# Redesigning a nanobody against a MarR-type protein

The target is an HTH marR-type domain-containing protein from Lactobacillaceae, possibly a single domain of it: MNTGYLLMNISKQMKYQLNQALLQQGLTVQQWAVIQQLAQQIPLTAVTLSARLDMDKPTLSGIIRRLLDKQLIEKTSNPDDKRSQLLSLTDAGMTAAAAGKQTSDDLLDHVLGDLSPAEQTTLNHLLTKINASKETL

The starting binder is a nanobody (VHH) of 117 residues: EVQLVESGGGLVQPGGSLTLSCAASGFISDFNLMAWYRQAPGKKRELVAYITSGGVTGYMKSVKGRFTISRDNAKNSVYLQMNSLRAEDTAVYYCAAARYGSGSAYWGQGTLVTVSS

This is the structural model for those sequences.
Amino acid sequence: MNTGYLLMNISKQMKYQLNQALLQQGLTVQQWAVIQQLAQQIPLTAVTLSARLDMDKPTLSGIIRRLLDKQLIEKTSNPDDKRSQLLSLTDAGMTAAAAGKQTSDDLLDHVLGDLSPAEQTTLNHLLTKINASKETL
Amino acid sequence: EVQLVESGGGLVQPGGSLTLSCAASGFISDFNLMAWYRQAPGKKRELVAYITSGGVTGYMKSVKGRFTISRDNAKNSVYLQMNSLRAEDTAVYYCAAARYGSGSAYWGQGTLVTVSS
């Protein structure tokens, strides 16, 4: 079994498990991705989110609408461009972001749990080296 | 309108235990998430544990295996059982609840936990 197959299989399993865990919190992985971006740099435009998530505008528009319906995000006027709106987390959105981050961290700990701390450090270093040689993965 | 009231904080020796309680004025089954946060002096508030309406729980790394979050829908209460307490657990602990359809998070006033010899 080669490294490429292992990486793809592990990544596939992690994405599946993350989606299942987030669904128990009432979120899809796509909704979580938007919430995570807004938790880091608030507020953001839909154009900025589309670029950062590499997501087409119709798909992102649908996700934003569902997050607005859940009132996990809100829109405000953009003082720099009155034709665009800024998106930010509501108070409920911030709580969902914190819970989702904890879910993601717990999943990673479970996946890496058979590795010693030294092995985890080595793995992270190797993956960082691989990722630095490729601009998109 | 929902009010959350925490209780059970106090002074405890390292290695000791405390149970925090959070009583809600409304039905806790109506919240997507209920959670315990803590804030130590000079630090940002951090999520300690959460419980979903379906009973799924999660914990921050440093408390996993020592703390247990639970809920009692009949008493409209959420609990945090804290075992094997350490000095680093010293903080004001806040109960929080989120209902996705309202956009609001509700917060209690906090209860102080001090872990000291």

The site is mostly helical. It takes in target residues T90 to D109, where alanines and threonines lie between more polar groups, and two neighbouring patches, Q24 to L27 and D69 to L72, where helices run into loops. Numbering is sequential along each chain and follows no antibody scheme.

All structures and binding effects described here are computed, not measured. Each variant is made from the best design so far, called the current lead, and compared with it.

## L33Y and G101D

What happens when the binder takes L33Y in CDR1 together with G101D in CDR3?

Predicted binding is greatly reduced. In the starting design, binder L33 rests against target T95, A96 and A99, while binder G101 only grazes target K70 and Q71. The variant cannot be placed reliably, so its contacts are unknown. Tyrosine may be too bulky for the leucine's place, or aspartate may disturb the loop, but the two effects cannot be separated.

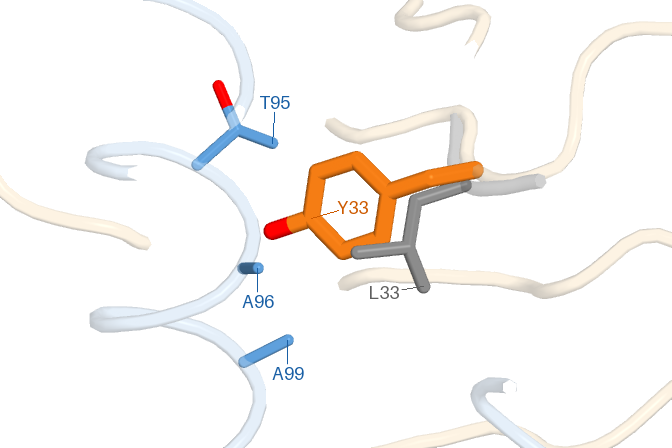
L33Y is shown beside target T95, A96 and A99, with the old side chain gray, the new one orange and the target's residues blue. Here and below, any dashes link polar atoms that lie close in one sampled model; the text counts only contacts that most of the models share.

## N32D

Does a negative charge in CDR1, through N32D, make a difference?

Predicted binding is essentially unchanged, and the starting design remains the current lead. Neither asparagine nor aspartate keeps a steady contact with the target here, which probably explains the tolerance. Elsewhere, binder Y100 loses its contact with target K70 at no evident cost.

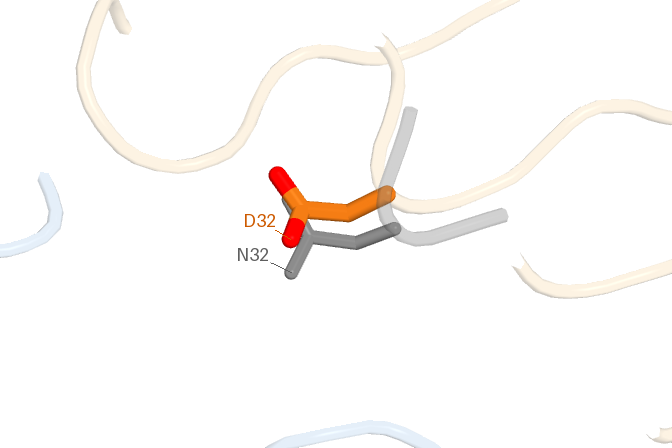
N32D is shown with no target residue near enough to be drawn.

## G101F

How does the binder respond to an aromatic ring in CDR3, with G101F?

Predicted affinity falls sharply. The glycine lies at the edge of target K70 and Q71, and with phenylalanine there is no dependable model of the complex. Glycine fits tight spaces and allows backbone angles that other residues resist, so the loop may need either property here.

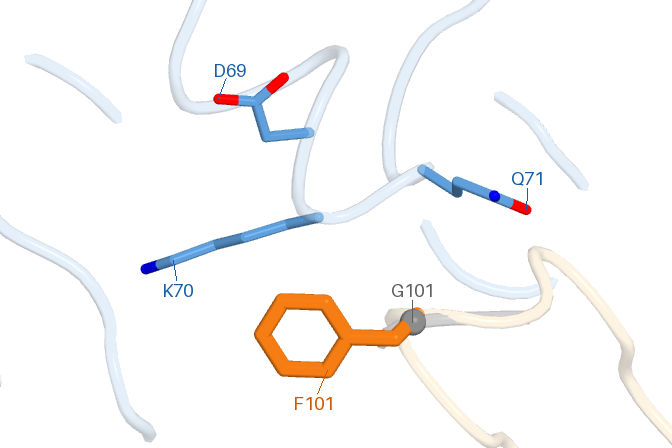
G101F is shown near target D69, K70 and Q71.

## Y100G

What follows when Y100G removes the neighbouring CDR3 side chain?

The result is a large drop in predicted affinity. Binder Y100 hydrogen-bonds to the backbone of target Q25 and lies against G26, K70, L72 and A96, touching all three parts of the site. The glycine variant has no well-defined position on the target, plausibly because that bridge is gone.

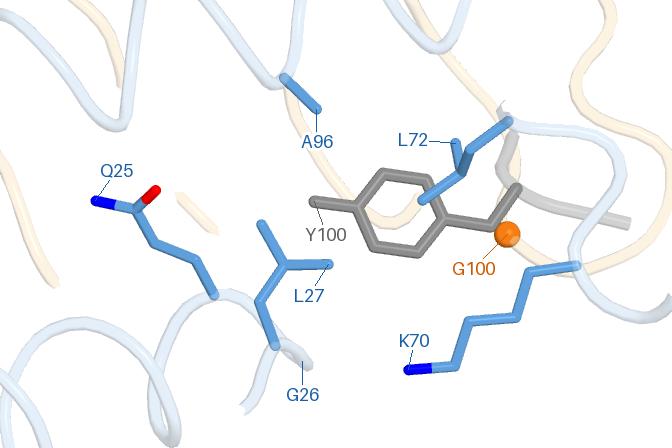
Y100G is laid onto the earlier design's pose, among target Q25, G26, K70, L72 and A96.

## Y100N

Can a smaller polar side chain, in Y100N, stand in for the tyrosine?

No, predicted binding is again much reduced, and the variant's placement is uncertain. Asparagine can form hydrogen bonds, but it is probably too short to reach the backbone of target Q25 while also covering L72 and A96 as the ring does.

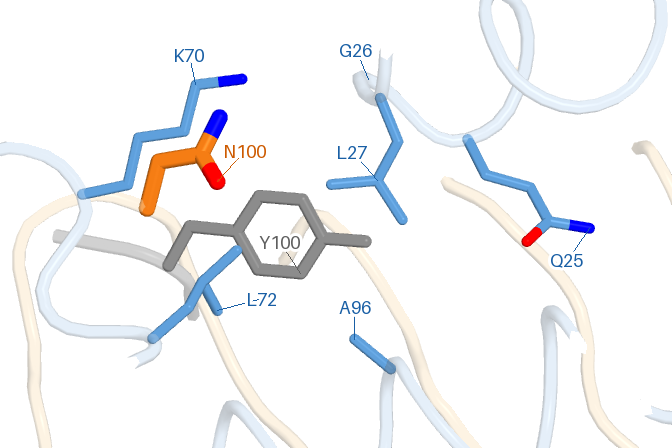
Y100N is shown with target Q25, G26, K70, L72 and A96.

## V56A and G58Q

What comes of pairing V56A with G58Q in CDR2?

Predicted binding is improved, and this variant becomes the current lead. Binder position 56 touches target Q24 as either valine or alanine. At position 58, glycine only brushes target Q102, whereas glutamine lies along Q102, T103 and D106.

Nearby, binder T52 gains contact with target Q24. Binder Y50 loses its hydrogen bond and packing with target Q25, and binder Y59 loses its backbone hydrogen bond to target Q102. A flexible amide on this polar stretch of helix may outweigh those losses, though this variant alone cannot assign the gain to either replacement.

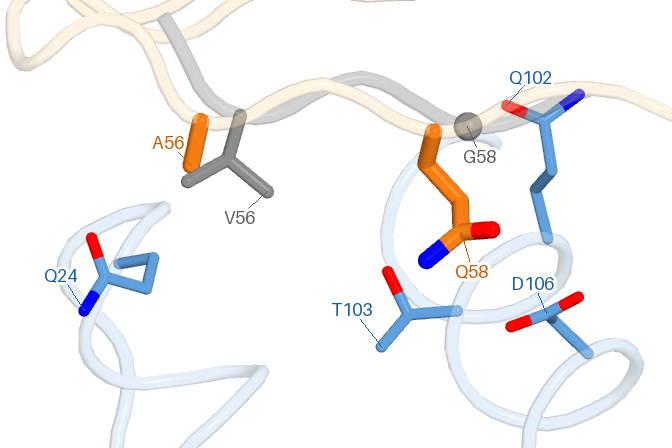
G58Q and V56A are shown with target Q24, Q102, T103 and D106.

## Q58Y and G103D

How does the current lead fare with Q58Y in CDR2 and G103D in CDR3?

Its predicted affinity falls steeply. Before the replacements, binder Q58 meets target Q102, T103 and D106, and binder G103 forms backbone-to-backbone hydrogen bonds with target D91 and A92. Afterwards, no trustworthy arrangement emerges. The aspartate could be repelled by target D91, and the tyrosine could fit poorly against the helix, so either or both may be responsible.

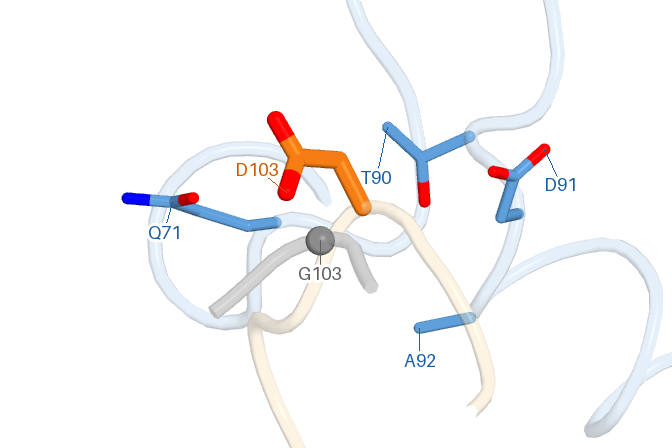
G103D is laid onto the earlier design's pose, beside target Q71, T90, D91 and A92.

## S104K

What does a positive charge in CDR3, from S104K, do?

Predicted affinity rises, and S104K joins V56A and G58Q in the current lead. Both serine and lysine make only glancing contact with target D91 and A92, so the contacts do not explain the gain. A longer-range attraction between the lysine and D91 is possible, but no salt bridge is seen.

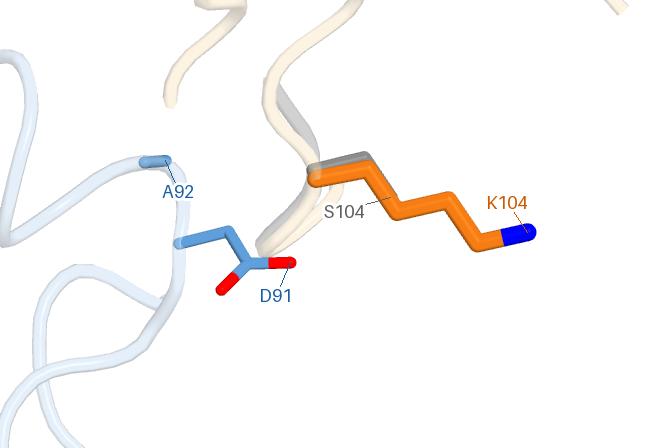
S104K is shown near target D91 and A92.

## A98K and G101R

What about further positive charges in CDR3, with A98K and G101R?

This pair leaves predicted binding greatly reduced. In the current lead, binder A98 sits against target A92 and T95, and the backbone of binder G101 now hydrogen-bonds to the backbone of target K70 and to Q71. The variant finds no convincing fit. Long side chains may crowd both close approaches, although neither replacement is tested alone.

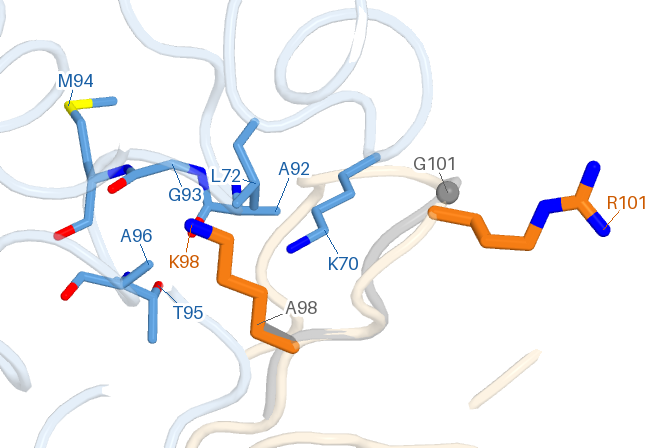
G101R and A98K are laid onto the earlier design's pose, with target residues including K70, L72, A92, T95 and A96.

## Q58F

How does a ring compare with the amide in CDR2, when Q58F is the only replacement?

Predicted affinity falls a long way. Phenylalanine keeps contact with target Q102 and T103 but not with D106, and binder L47 loses its backbone hydrogen bond to target Q102. Binder Y50 gains hydrogen bonds to target Q25 and the backbone of A99, which evidently do not compensate. A rigid, nonpolar ring seems a poorer partner than glutamine for this polar, partly acidic surface.

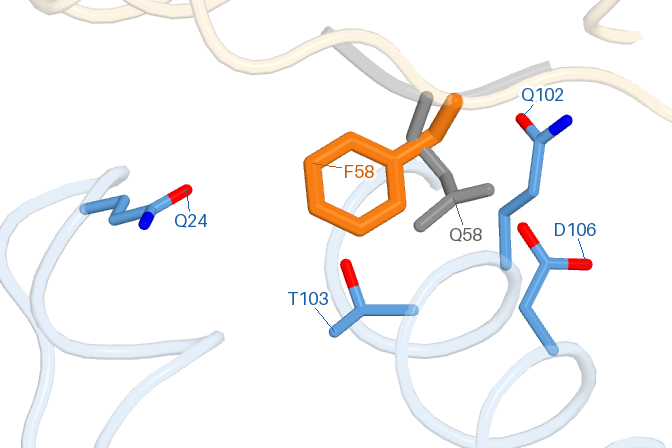
Q58F is shown with target Q24, Q102, T103 and D106.

## Y100I and G103A

What is the effect of two aliphatic replacements in CDR3, Y100I and G103A?

Predicted binding is strongly reduced. In the current lead, binder Y100 bonds to the backbone of target Q25 and leans on L72 and A96, while binder G103 holds the backbone of target D91 and A92. The variant's position is too uncertain for its contacts to be read. Isoleucine lacks the tyrosine's hydroxyl and alanine adds a methyl at a close approach, so both are possible causes.

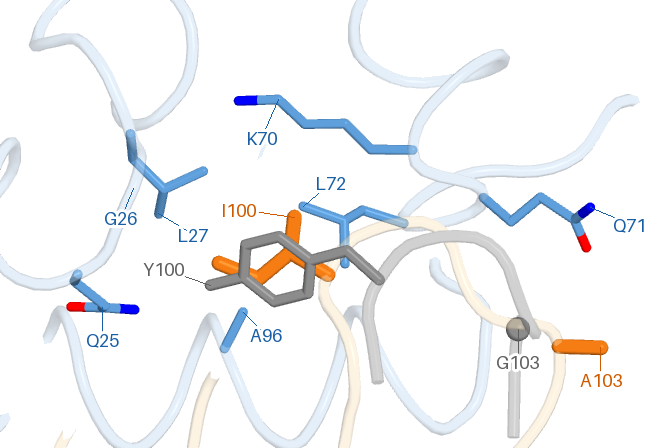
Y100I and G103A are laid onto the earlier design's pose, with target residues including Q25, K70, Q71, L72 and A96.

## G103Y

What happens when binder position 103 changes alone, in G103Y?

There is a large fall in predicted affinity, and the complex no longer has a clear geometry. The glycine's hydrogen bonds to target D91 and A92 bring the CDR3 backbone right up to the start of a helix. There is probably little room there for a tyrosine ring.

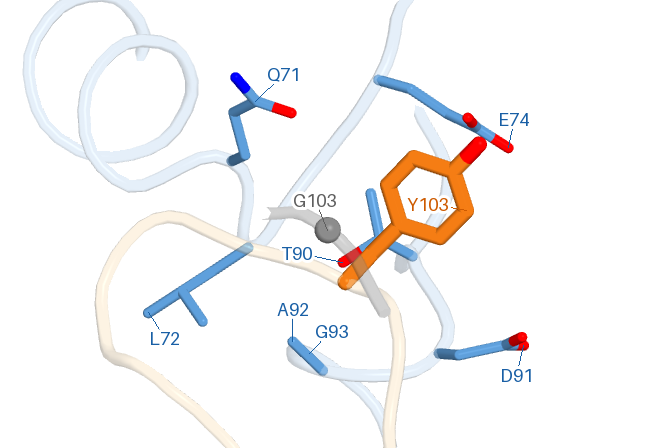
G103Y is shown among target residues including Q71, L72, T90, D91 and A92.

## G103L

Does a non-aromatic side chain, in G103L, behave differently?

No, predicted binding is much reduced here too, with no reliable placement to show whether the bonds to target D91 and A92 survive. Since leucine and tyrosine share this outcome, the likely cause is added bulk or the loss of glycine's backbone freedom.

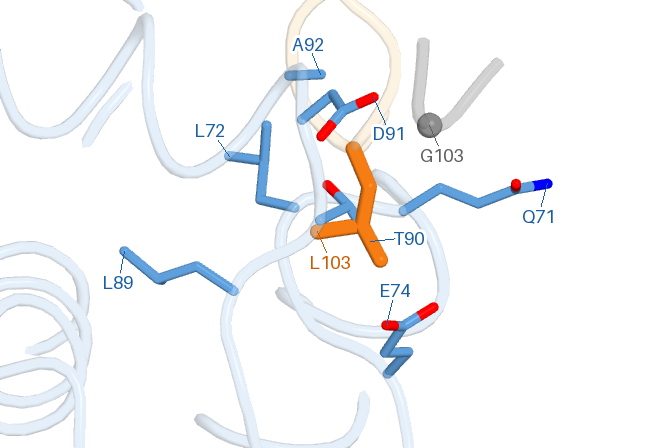
G103L is shown among target residues including Q71, L89, T90, D91 and A92.

## Q58G

What if Q58G restores the original glycine while binder A56 and K104 stay?

Predicted affinity falls, though less than with phenylalanine, and the current lead keeps Q58. Close contact with target Q102, T103 and D106 dwindles to a light touch on Q102 and D106. Binder Y50 recovers its hydrogen bond and packing with target Q25, and binder Y59 its backbone bond to target Q102, without making up the difference. This variant isolates position 58 and supports the view that glutamine contributes to the earlier paired gain.

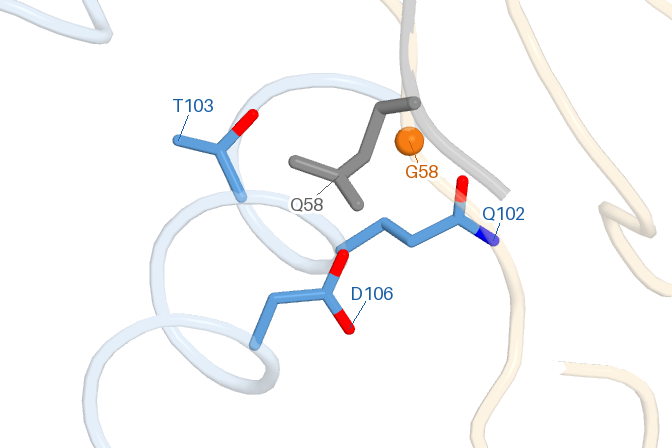
Q58G is shown beside target Q102, T103 and D106.

## Y100I

How does Y100I fare with binder G103 left in place?

Predicted binding is greatly reduced even by this single replacement, and no credible bound arrangement is found. Isoleucine offers a nonpolar surface for target L72 and A96, but its side chain cannot hydrogen-bond to the backbone of Q25. Taken with the glycine and asparagine variants, this suggests that the position needs tyrosine's combination of reach, flat ring and polar tip.

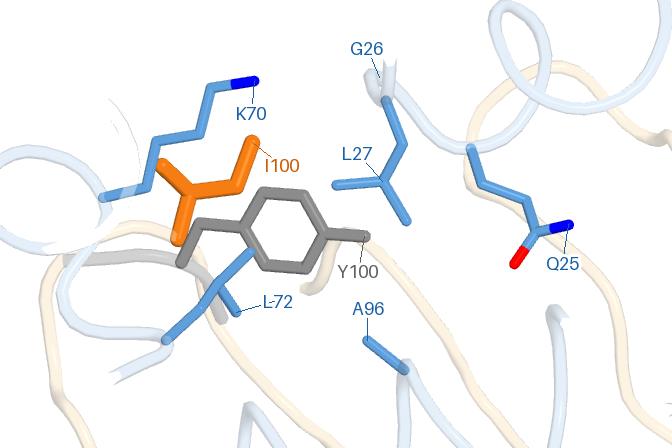
Y100I is shown with target Q25, G26, K70, L72 and A96.

## Y50H

What does a smaller, more polar ring do in CDR2, with Y50H?

Predicted binding is improved, making this variant the current lead. Both rings rest against target A99 and Q102. Tyrosine hydrogen-bonds to target T103, whereas histidine bonds to Q102 through both its side chain and its backbone. The shorter ring may let this part of the binder settle more closely around Q102.

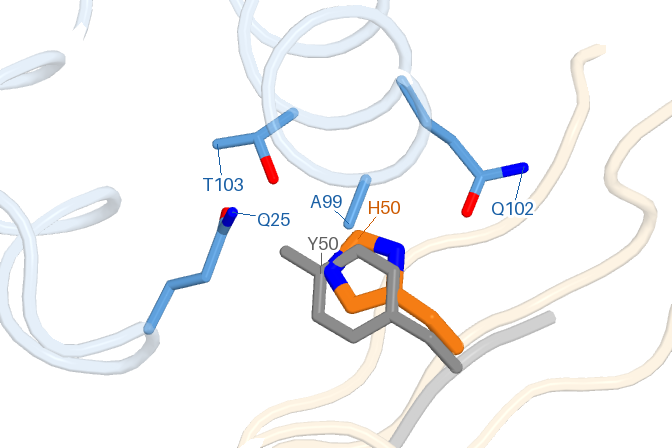
Y50H is shown with target Q25, A99, Q102 and T103.

## Y50H, V56A, G58Q and S104K together

The best design overall carries these four replacements: EVQLVESGGGLVQPGGSLTLSCAASGFISDFNLMAWYRQAPGKKRELVAHITSGGATQYMKSVKGRFTISRDNAKNSVYLQMNSLRAEDTAVYYCAAARYGSGKAYWGQGTLVTVSS

Its predicted binding is greatly improved over the start, although confidence in the modelled interface is only moderate. The framework also takes part: the backbones of binder L47 and V48 hydrogen-bond to target Q102, and binder K64 forms a salt bridge with target D106. The starting salt bridge between binder K61 and target D109 no longer appears.

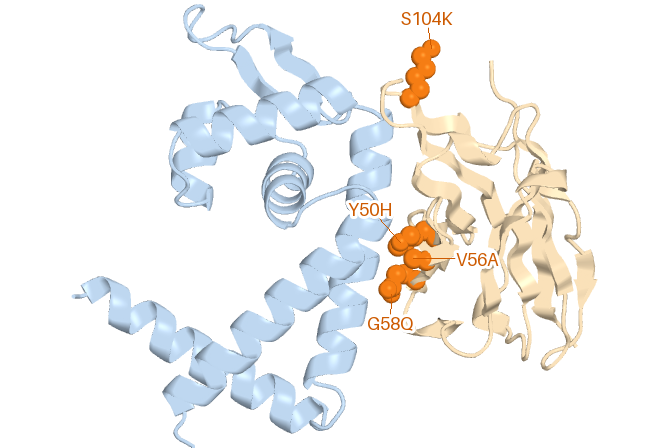
The whole final complex is shown with the target pale blue, the binder pale orange and the side chains that differ from the start as orange spheres.

## What does this target want from a binder?

In CDR3, the predictions favor tyrosine at binder position 100, spanning from the backbone of target Q25 to L72 and A96. They favor glycine at 101 and 103, where the binder's backbone bonds to target K70 and Q71 and to D91 and A92. Lysine is preferred to serine at 104, for reasons the contacts leave open.

Along the polar stretch of target Q102, T103 and D106, the predictions favor histidine at binder position 50 and glutamine at 58. Binder L33 and A98 cover the small side chains earlier in that helix. Keeping them compact and nonpolar is the cautious choice, since larger residues there are tried only in pairs. Alanine at binder position 56 has no demonstrated benefit of its own.

The predictions argue against replacing binder Y100, adding bulk at 101 or 103, and putting phenylalanine or glycine at 58.